Residue replacements in a nanobody designed against a bacterial FeoA-like protein

Target, a ferrous iron transporter FeoA-like domain-containing protein: MSLFEGEKGNCYEVKGLYVEEGITRRLQALGLNDGTVITVLNRKKNGALIIRVRGTRLAIGKHISQGIEVEEKSNEK

Starting nanobody: EVQLVESGGGLVQPGGSLRLSCAASGRTDSLKVMAWFRQAPGQEREFVAGIILSDSRLLYADSVRGRFTNSRDNSKNTLYLQMNSLRAEDTAVYYCAAIPKSRRGATLAPSDFDYWGQGTLVTVSS

In silico complex, binder last:
């Protein structure tokens, strides 16, 4: 599934990044690597997601979150 | 155990159109991403267009957005690339490539694609 489909309050594990190379490098530098756990904190009206990665809050636009492959984790943080 | 075969390359004038095909065979149900790459002489392979097979979501490099269109024949596991408004800089060998579902941590980097076709040459010249 893509991160864009993620629901508020749920946790997801990163499985792949299918975005442009420059964006891929930036996401990896921010900690979005294989196996990284993301918590979806909120969704804005324009489709942007507010997520938490290793204690840091990030805003991710729709076009980027649609390119992040994730797997839902059954346990919440 | 997946085989990819490209076809449809050729010589075309600037502003012209060409349609590439990539026929996938074998264990194609084991794939999660299919994509087109291209390589001009002296350059590295670059991502052109792709599809995430689970939700049919289309991906395009900025250099081809609006000119190239991916589509898929659901019945034959064939990926098409319709190339319109071709330019001299589109001249390259075009490769079909795929990522298996078993691959972890994949990106759109060429090194993350396990399966590759032999390539088909597209020449845009007046």
């Amino acid at each position: 599934m893509s991160l864009f489909e993620g629901e508020k309050g749920n946790c997801y594990e990163v499985k792949g990044l299918y975005v442009e190379e420059g964006i891929t490098r930036r996401l990896q530098a921010l900690g979005l690597n294989d196996g990284t756990v993301i918590t979806v904190l909120n969704r804005k009206k324009n489709g942007a997601l507010i997520i938490r990665v290793r204690g840091t809050r990030l805003a991710i636009g729709k076009h980027i979150s649609q390119g992040i492959e994730v797997e839902e984790k059954s346990n919440e943080k | 155990e997946v085989q990819l075969v490209e076809s449809g390359g050729g010589l075309v004038q600037p502003g012209g159109s060409l349609r590439l095909s990539c026929a996938a065979s074998g264990r194609t149900d084991s794939l999660k991403v299919m994509a087109w790459f291209r390589q001009a002489p002296g350059q590295e392979r670059e991502f052109v267009a792709g599809i995430i097979l689970s939700d049919s979501r289309l991906l395009y490099a900025d250099s081809v957005r609006g000119r190239f269109t991916n589509s898929r024949d659901n019945s034959k596991n064939t990926l098409y690339l319709q190339m319109n408004s071709l330019r001299a800089e589109d001249t390259a060998v075009y490769y079909c490539a795929a990522i298996p579902k078993s691959r972890r941590g994949a990106t759109l980097a060429p090194s993350d694609f396990d399966y590759w076709g032999q390539g088909t040459l597209v020449t845009v010249s007046s």

The site comprised a target strand and loop running from Glu13 to Glu20, with Tyr18 near the middle. Around it lay the N-terminus, the Leu32 to Asp34 loop, helical residues including Thr24, His63 and Gln66, and the strand residue Glu69. Nanobody residues are numbered sequentially, not by an antibody scheme. All structures and changes in binding were computed, not measured. Each variant was built on and compared with the working design, the best obtained up to that point.

The replacement S54R in CDR2 increased predicted affinity. Ser54 had made no steady contact, whereas arginine lay against target Met1 and formed a salt bridge with Glu5. Nanobody Lys32 also gained packing against target Glu69. The long cationic side chain probably reached acidic surface that serine could not. This variant became the working design.

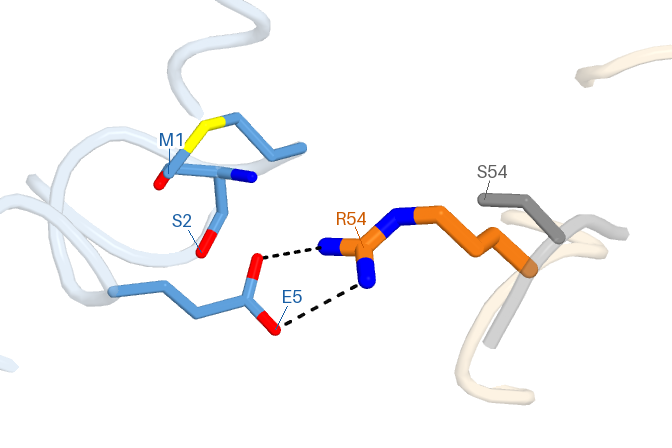
S54R beside target Met1, Ser2 and Glu5, with the old side chain in gray, the new one in orange and target residues in blue. These views use one predicted model apiece and draw its polar contacts as dashes; the text counts only contacts that most of the models share.

I99L in CDR3 gave a predicted loss and was not kept. Ile99 had only grazed target Tyr18, and leucine made no lasting contact. Nanobody Ala106 also stopped packing against Tyr18, and Lys32 against Glu69. The β-branched isoleucine may have helped position the neighboring loops.

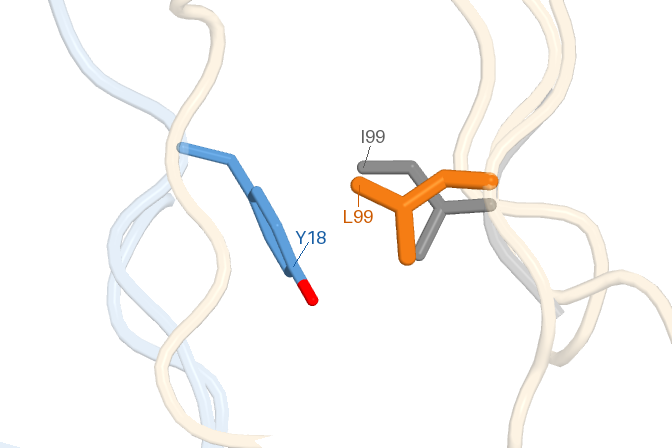
I99L with target Tyr18.

V33F in CDR1 together with G105H in CDR3 was computed to be strongly unfavorable. Val33 had rested against target Tyr18, and the Gly105 backbone had hydrogen-bonded to that of target Lys15. The variant could not be placed reliably on the target, so no new contacts could be read and neither replacement could be singled out. Both were discarded.

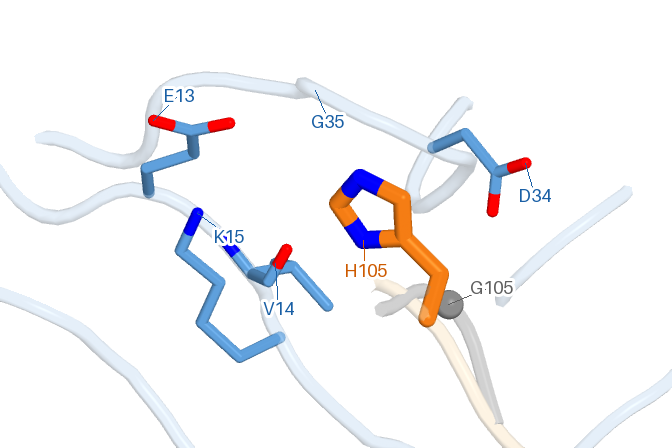
G105H with target Glu13, Val14, Lys15 and Asp34.

Predicted affinity decreased with R103Q in CDR3, and arginine was retained. Neither side chain touched the target consistently, so the contacts did not explain the result.

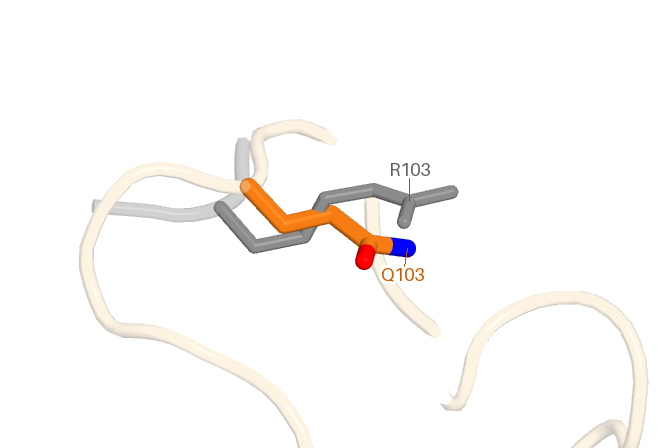
R103Q, with no target residue near enough to be drawn.

G105S was predicted to destabilize the complex greatly and was rejected. Serine touched target Asp34, but the backbone hydrogen bond to Lys15 disappeared. Nanobody Lys32 also lost its hydrogen bond to target Tyr18 and its packing on Glu69. A small polar side chain apparently offered too little to offset these losses.

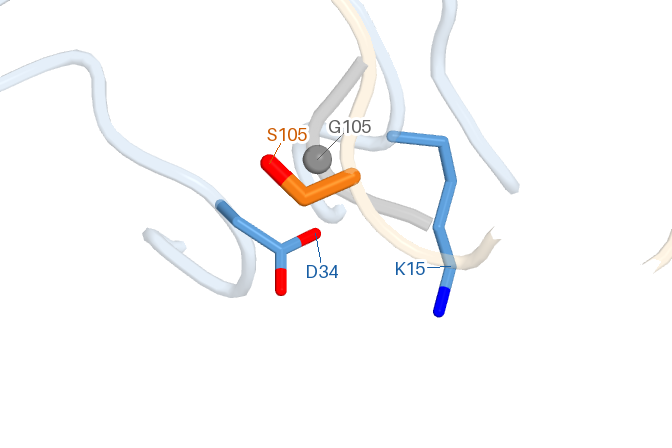
G105S with target Lys15 and Asp34.

Combining I52R in CDR2 with L108Y in CDR3 produced a predicted gain. Ile52 had packed against target Tyr18, while Arg52 hydrogen-bonded to the Gln66 backbone and formed a salt bridge with Glu69. Tyr108 packed against Tyr18, as leucine had. Nanobody Arg54 also paired with Glu69, and Leu59 settled against target Val19 and Glu20, while Lys32 gave up its bonds to Tyr18 and Glu69. The CDR2 arginines thus took over the acidic partner of Lys32, although the gain could not be assigned to either replacement alone. Both entered the working design.

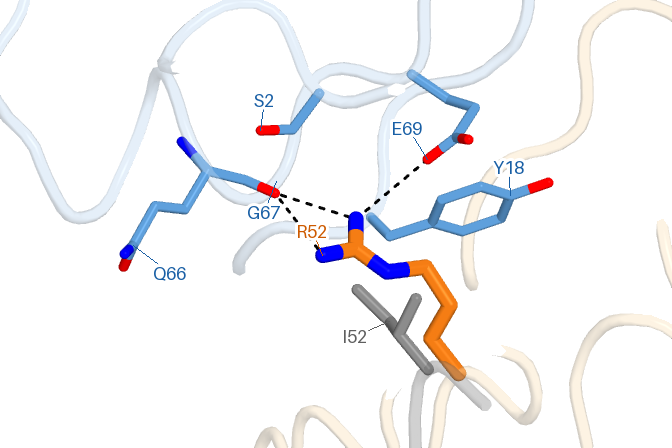
I52R with target Tyr18, Gln66, Gly67 and Glu69.

The pair R54N and I99Y lowered predicted affinity sharply and was dropped. Arg54 had contacted target Met1 and Glu69, but the shorter, neutral asparagine hardly reached Glu69. Tyr99, like isoleucine, only brushed target Tyr18. Nanobody Arg52 lost its salt bridge too, and Arg57 lost a hydrogen bond to the Tyr18 backbone, although Lys32 recovered its earlier bonds. Weaker charge pairing by CDR2 was a plausible cause, but the tyrosine may have contributed.

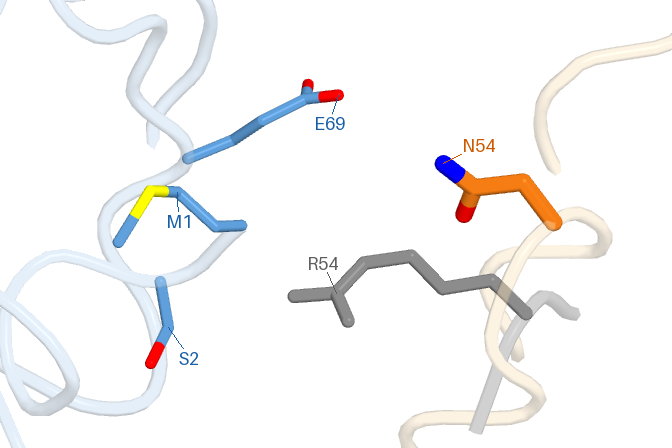
R54N with target Met1, Ser2 and Glu69.

T107A in CDR3 brought a large predicted loss, so threonine stayed. Thr107 had packed against Thr24 in a target helix, whereas alanine touched Leu17 instead. Nanobody Arg52 gained contact with target Tyr18, but Arg57 lost its bond to that residue's backbone. Alanine was probably too small to brace the loop against the helix.

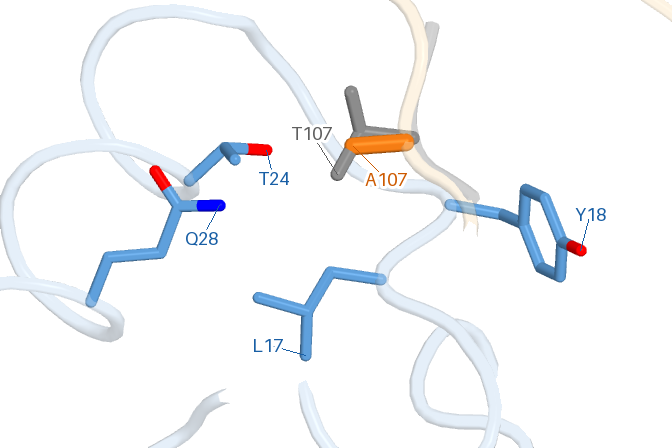
T107A with target Leu17, Tyr18, Thr24 and Gln28.

R54Y with A106Y in CDR3 was expected to hurt binding considerably, and neither was adopted. Tyr54 kept the contact with target Met1 but could not form the salt bridge to Glu69. Tyr106 preserved alanine's contacts with target Leu17 and Tyr18, and added a backbone bond to Lys15, packing on Gly16 and Glu69, and a hydrogen bond to Glu69. Meanwhile nanobody Tyr108 left Tyr18, and Arg57 lost its bond to the Tyr18 backbone. A richer set of contacts at one position therefore did not ensure a better model. The lost charge or the added bulk could have been responsible.

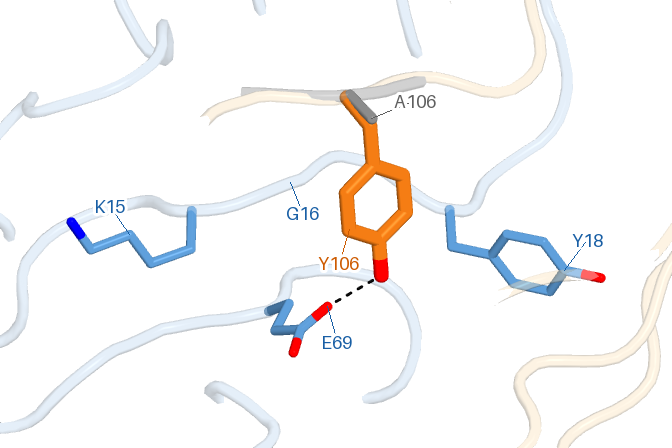
A106Y with target Lys15, Gly16, Tyr18 and Glu69.

I99W was computed to be highly unfavorable and was set aside. Isoleucine had sat at the edge of target Tyr18, and with tryptophan no dependable binding arrangement emerged. Since even leucine had given a predicted loss, this position seemed sensitive to side-chain shape despite its marginal contact.

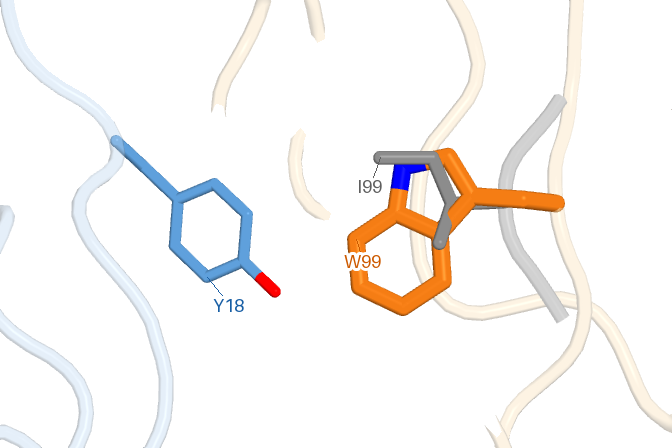
I99W with target Tyr18.

K32R in CDR1 left predicted affinity essentially unchanged, and lysine was kept. Arginine packed against target Tyr18, which lysine by then only skimmed, and nanobody Arg54 regained its salt bridge with Glu5. However, Arg32 also approached the positive charge of target Lys15, which may have canceled the benefit.

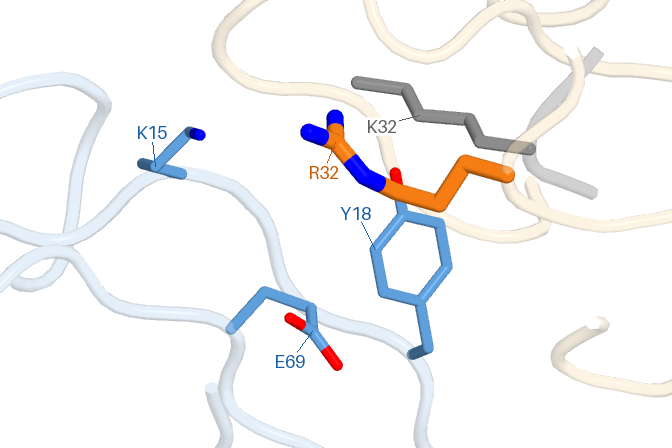
K32R with target Lys15, Tyr18 and Glu69.

A steep decrease in predicted affinity followed L59Y in CDR2, which was not carried forward. Leu59 had fitted against target Val19 and Glu20, while the tyrosine variant had no trustworthy modelled position. The longer, rigid side chain may not have fitted this space.

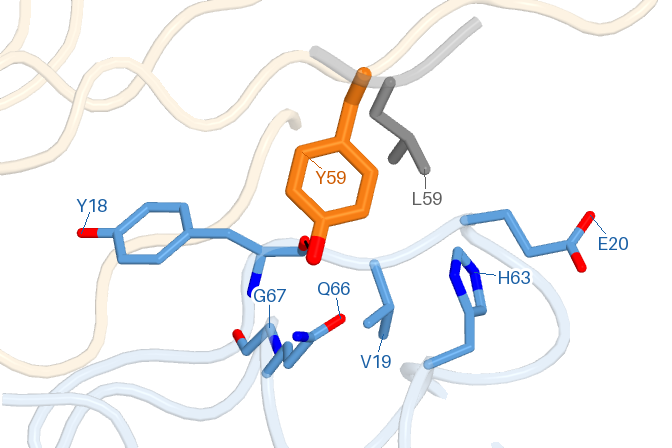
L59Y with target Tyr18, Val19, Glu20 and His63.

Together, K32R and G105P were predicted to destabilize the complex severely, and both were rejected. Arg32 again packed against target Tyr18, and nanobody Arg104 came to lie against Lys15. Pro105 touched target Asp34 but lacked glycine's backbone bond to Lys15. Because K32R alone had been neutral, proline was the likelier cause. It has no amide hydrogen to donate and restricts loop geometry.

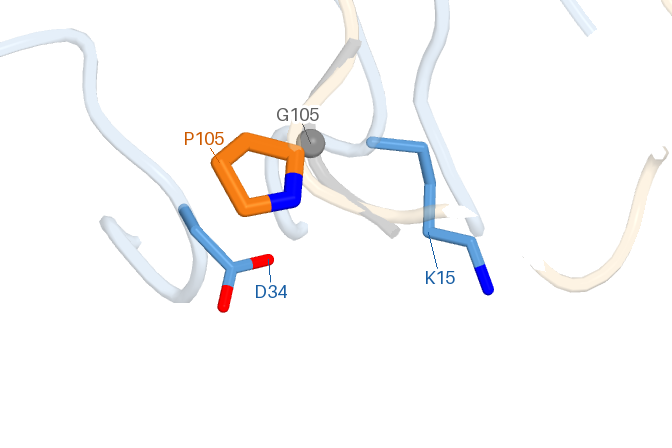
G105P with target Lys15 and Asp34.

Y108I was computed to be about neutral, and tyrosine remained. Isoleucine maintained the packing on target Tyr18 and extended it to Glu20. Nanobody Arg57 exchanged its bond to the Tyr18 backbone for bonds to His63 and Gln66, while Ala106 lost its packing on Tyr18. An aromatic ring was evidently not essential at position 108.

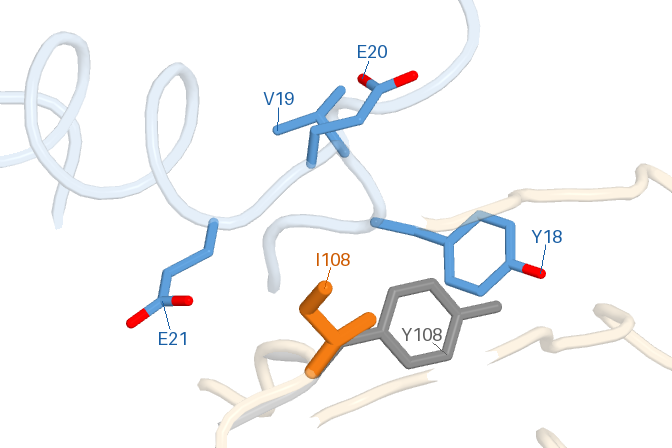
Y108I with target Tyr18, Val19 and Glu20.

Y108S caused a large predicted loss and was discarded. Serine no longer packed against target Tyr18 and scarcely touched Val19. The nanobody backbone at Gly50 and Ile51 gained hydrogen bonds to Tyr18, but packing was lost between Arg54 and target Met1, Ala106 and Tyr18, and Thr107 and Thr24. Taken with the isoleucine result, this suggested that position 108 needed hydrophobic bulk.

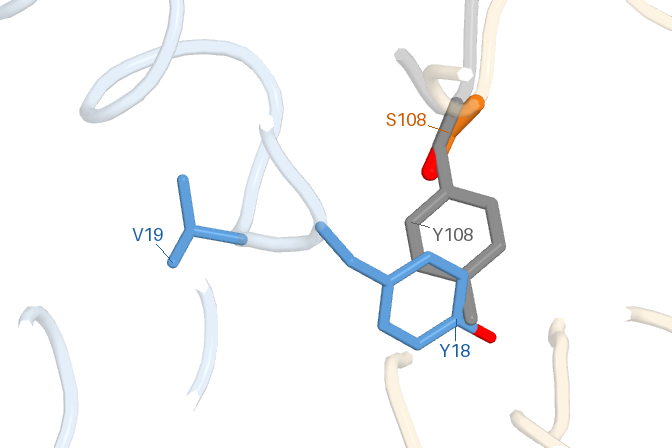
Y108S with target Tyr18 and Val19.

G105F was predicted to stabilize the complex. In place of glycine's backbone bond, phenylalanine packed against target Val14, Lys15, Gly16, Leu17, Asn33 and Asp34. The backbone bond to Lys15 was now made by nanobody Ala106, and Thr107 gained contact with Leu17. The ring appeared to cover a surface between the target strand and the adjacent loop that serine and proline had reached only at its edge. The working design took up this replacement.

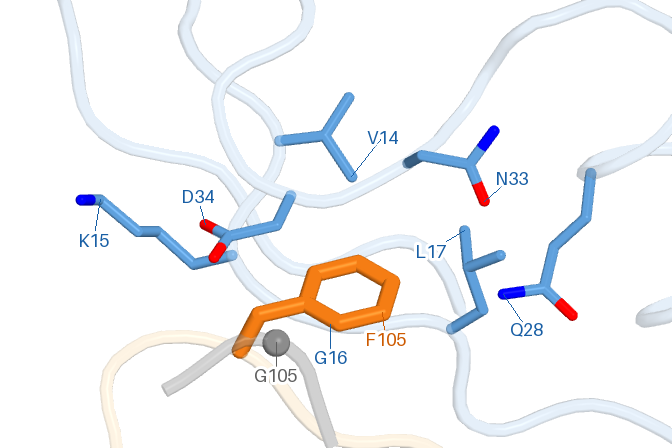
G105F with target Val14, Lys15, Gly16, Leu17, Asn33 and Asp34.

L59P combined with A106K was expected to hurt binding greatly, and the pair was not retained. Leu59 had packed against target Val19 and Glu20, and Ala106 had packed on Tyr18 while bonding to the Lys15 and Leu17 backbone. No credible complex was obtained for the variant. Proline may have distorted the CDR2 strand, or lysine may have been crowded and repelled near target Lys15, but the effects were not separated.

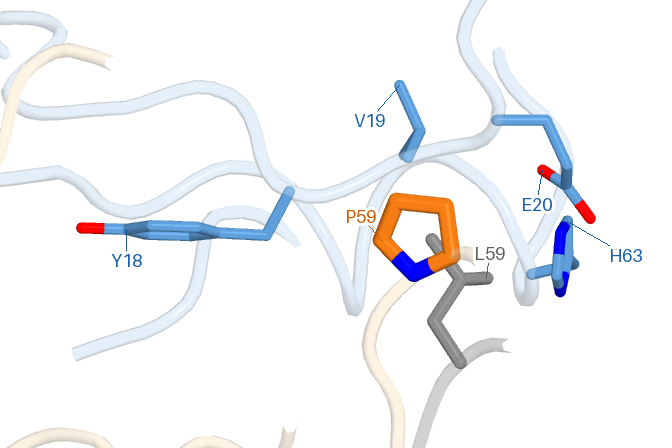
L59P with target Tyr18, Val19, Glu20 and His63.

The best design overall carried I52R, S54R, G105F and L108Y. Its predicted binding was far better than that of the starting nanobody, and its interface was modelled with confidence.

Final nanobody: EVQLVESGGGLVQPGGSLRLSCAASGRTDSLKVMAWFRQAPGQEREFVAGIRLRDSRLLYADSVRGRFTNSRDNSKNTLYLQMNSLRAEDTAVYYCAAIPKSRRFATYAPSDFDYWGQGTLVTVSS

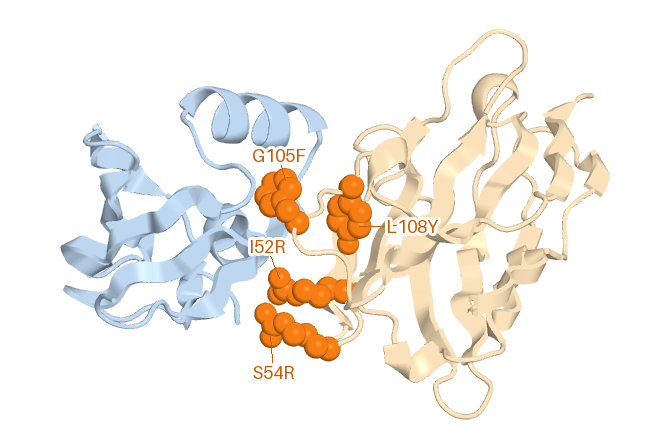
The final complex, with the target in pale blue, the nanobody in pale orange and the side chains that differ from the start as orange spheres.

The predictions favored a binder whose CDR3 pairs backbone to backbone with target Lys15 and Leu17 and adds nonpolar packing alongside. This meant phenylalanine at nanobody position 105 between the target strand and Asp34, alanine at 106, threonine at 107 against target Leu17 and Thr24, and a sizable hydrophobic residue such as tyrosine or isoleucine at 108. Target Tyr18 was the center of the interface, with nanobody Val33, Ala106 and Tyr108 packed around it.

In CDR2, the models favored arginines at 52 and 54 facing target Glu69, with Leu59 against Val19 and Glu20. The final model also had nanobody Arg57 bonded to the backbone of target Tyr18 and His63, Arg65 paired with Glu20, and Arg104 paired with Asp34 despite the nearby Lys15, though these positions were not varied.

The predictions argued against serine or proline at 105, alanine at 107, serine at 108, tyrosine at 59, and replacing Ile99 or Arg103, even though these last two made little or no direct contact. Variants that removed the charge at 54 or enlarged Ala106 also fared poorly in the models, but each carried a second replacement, so those cautions are less certain.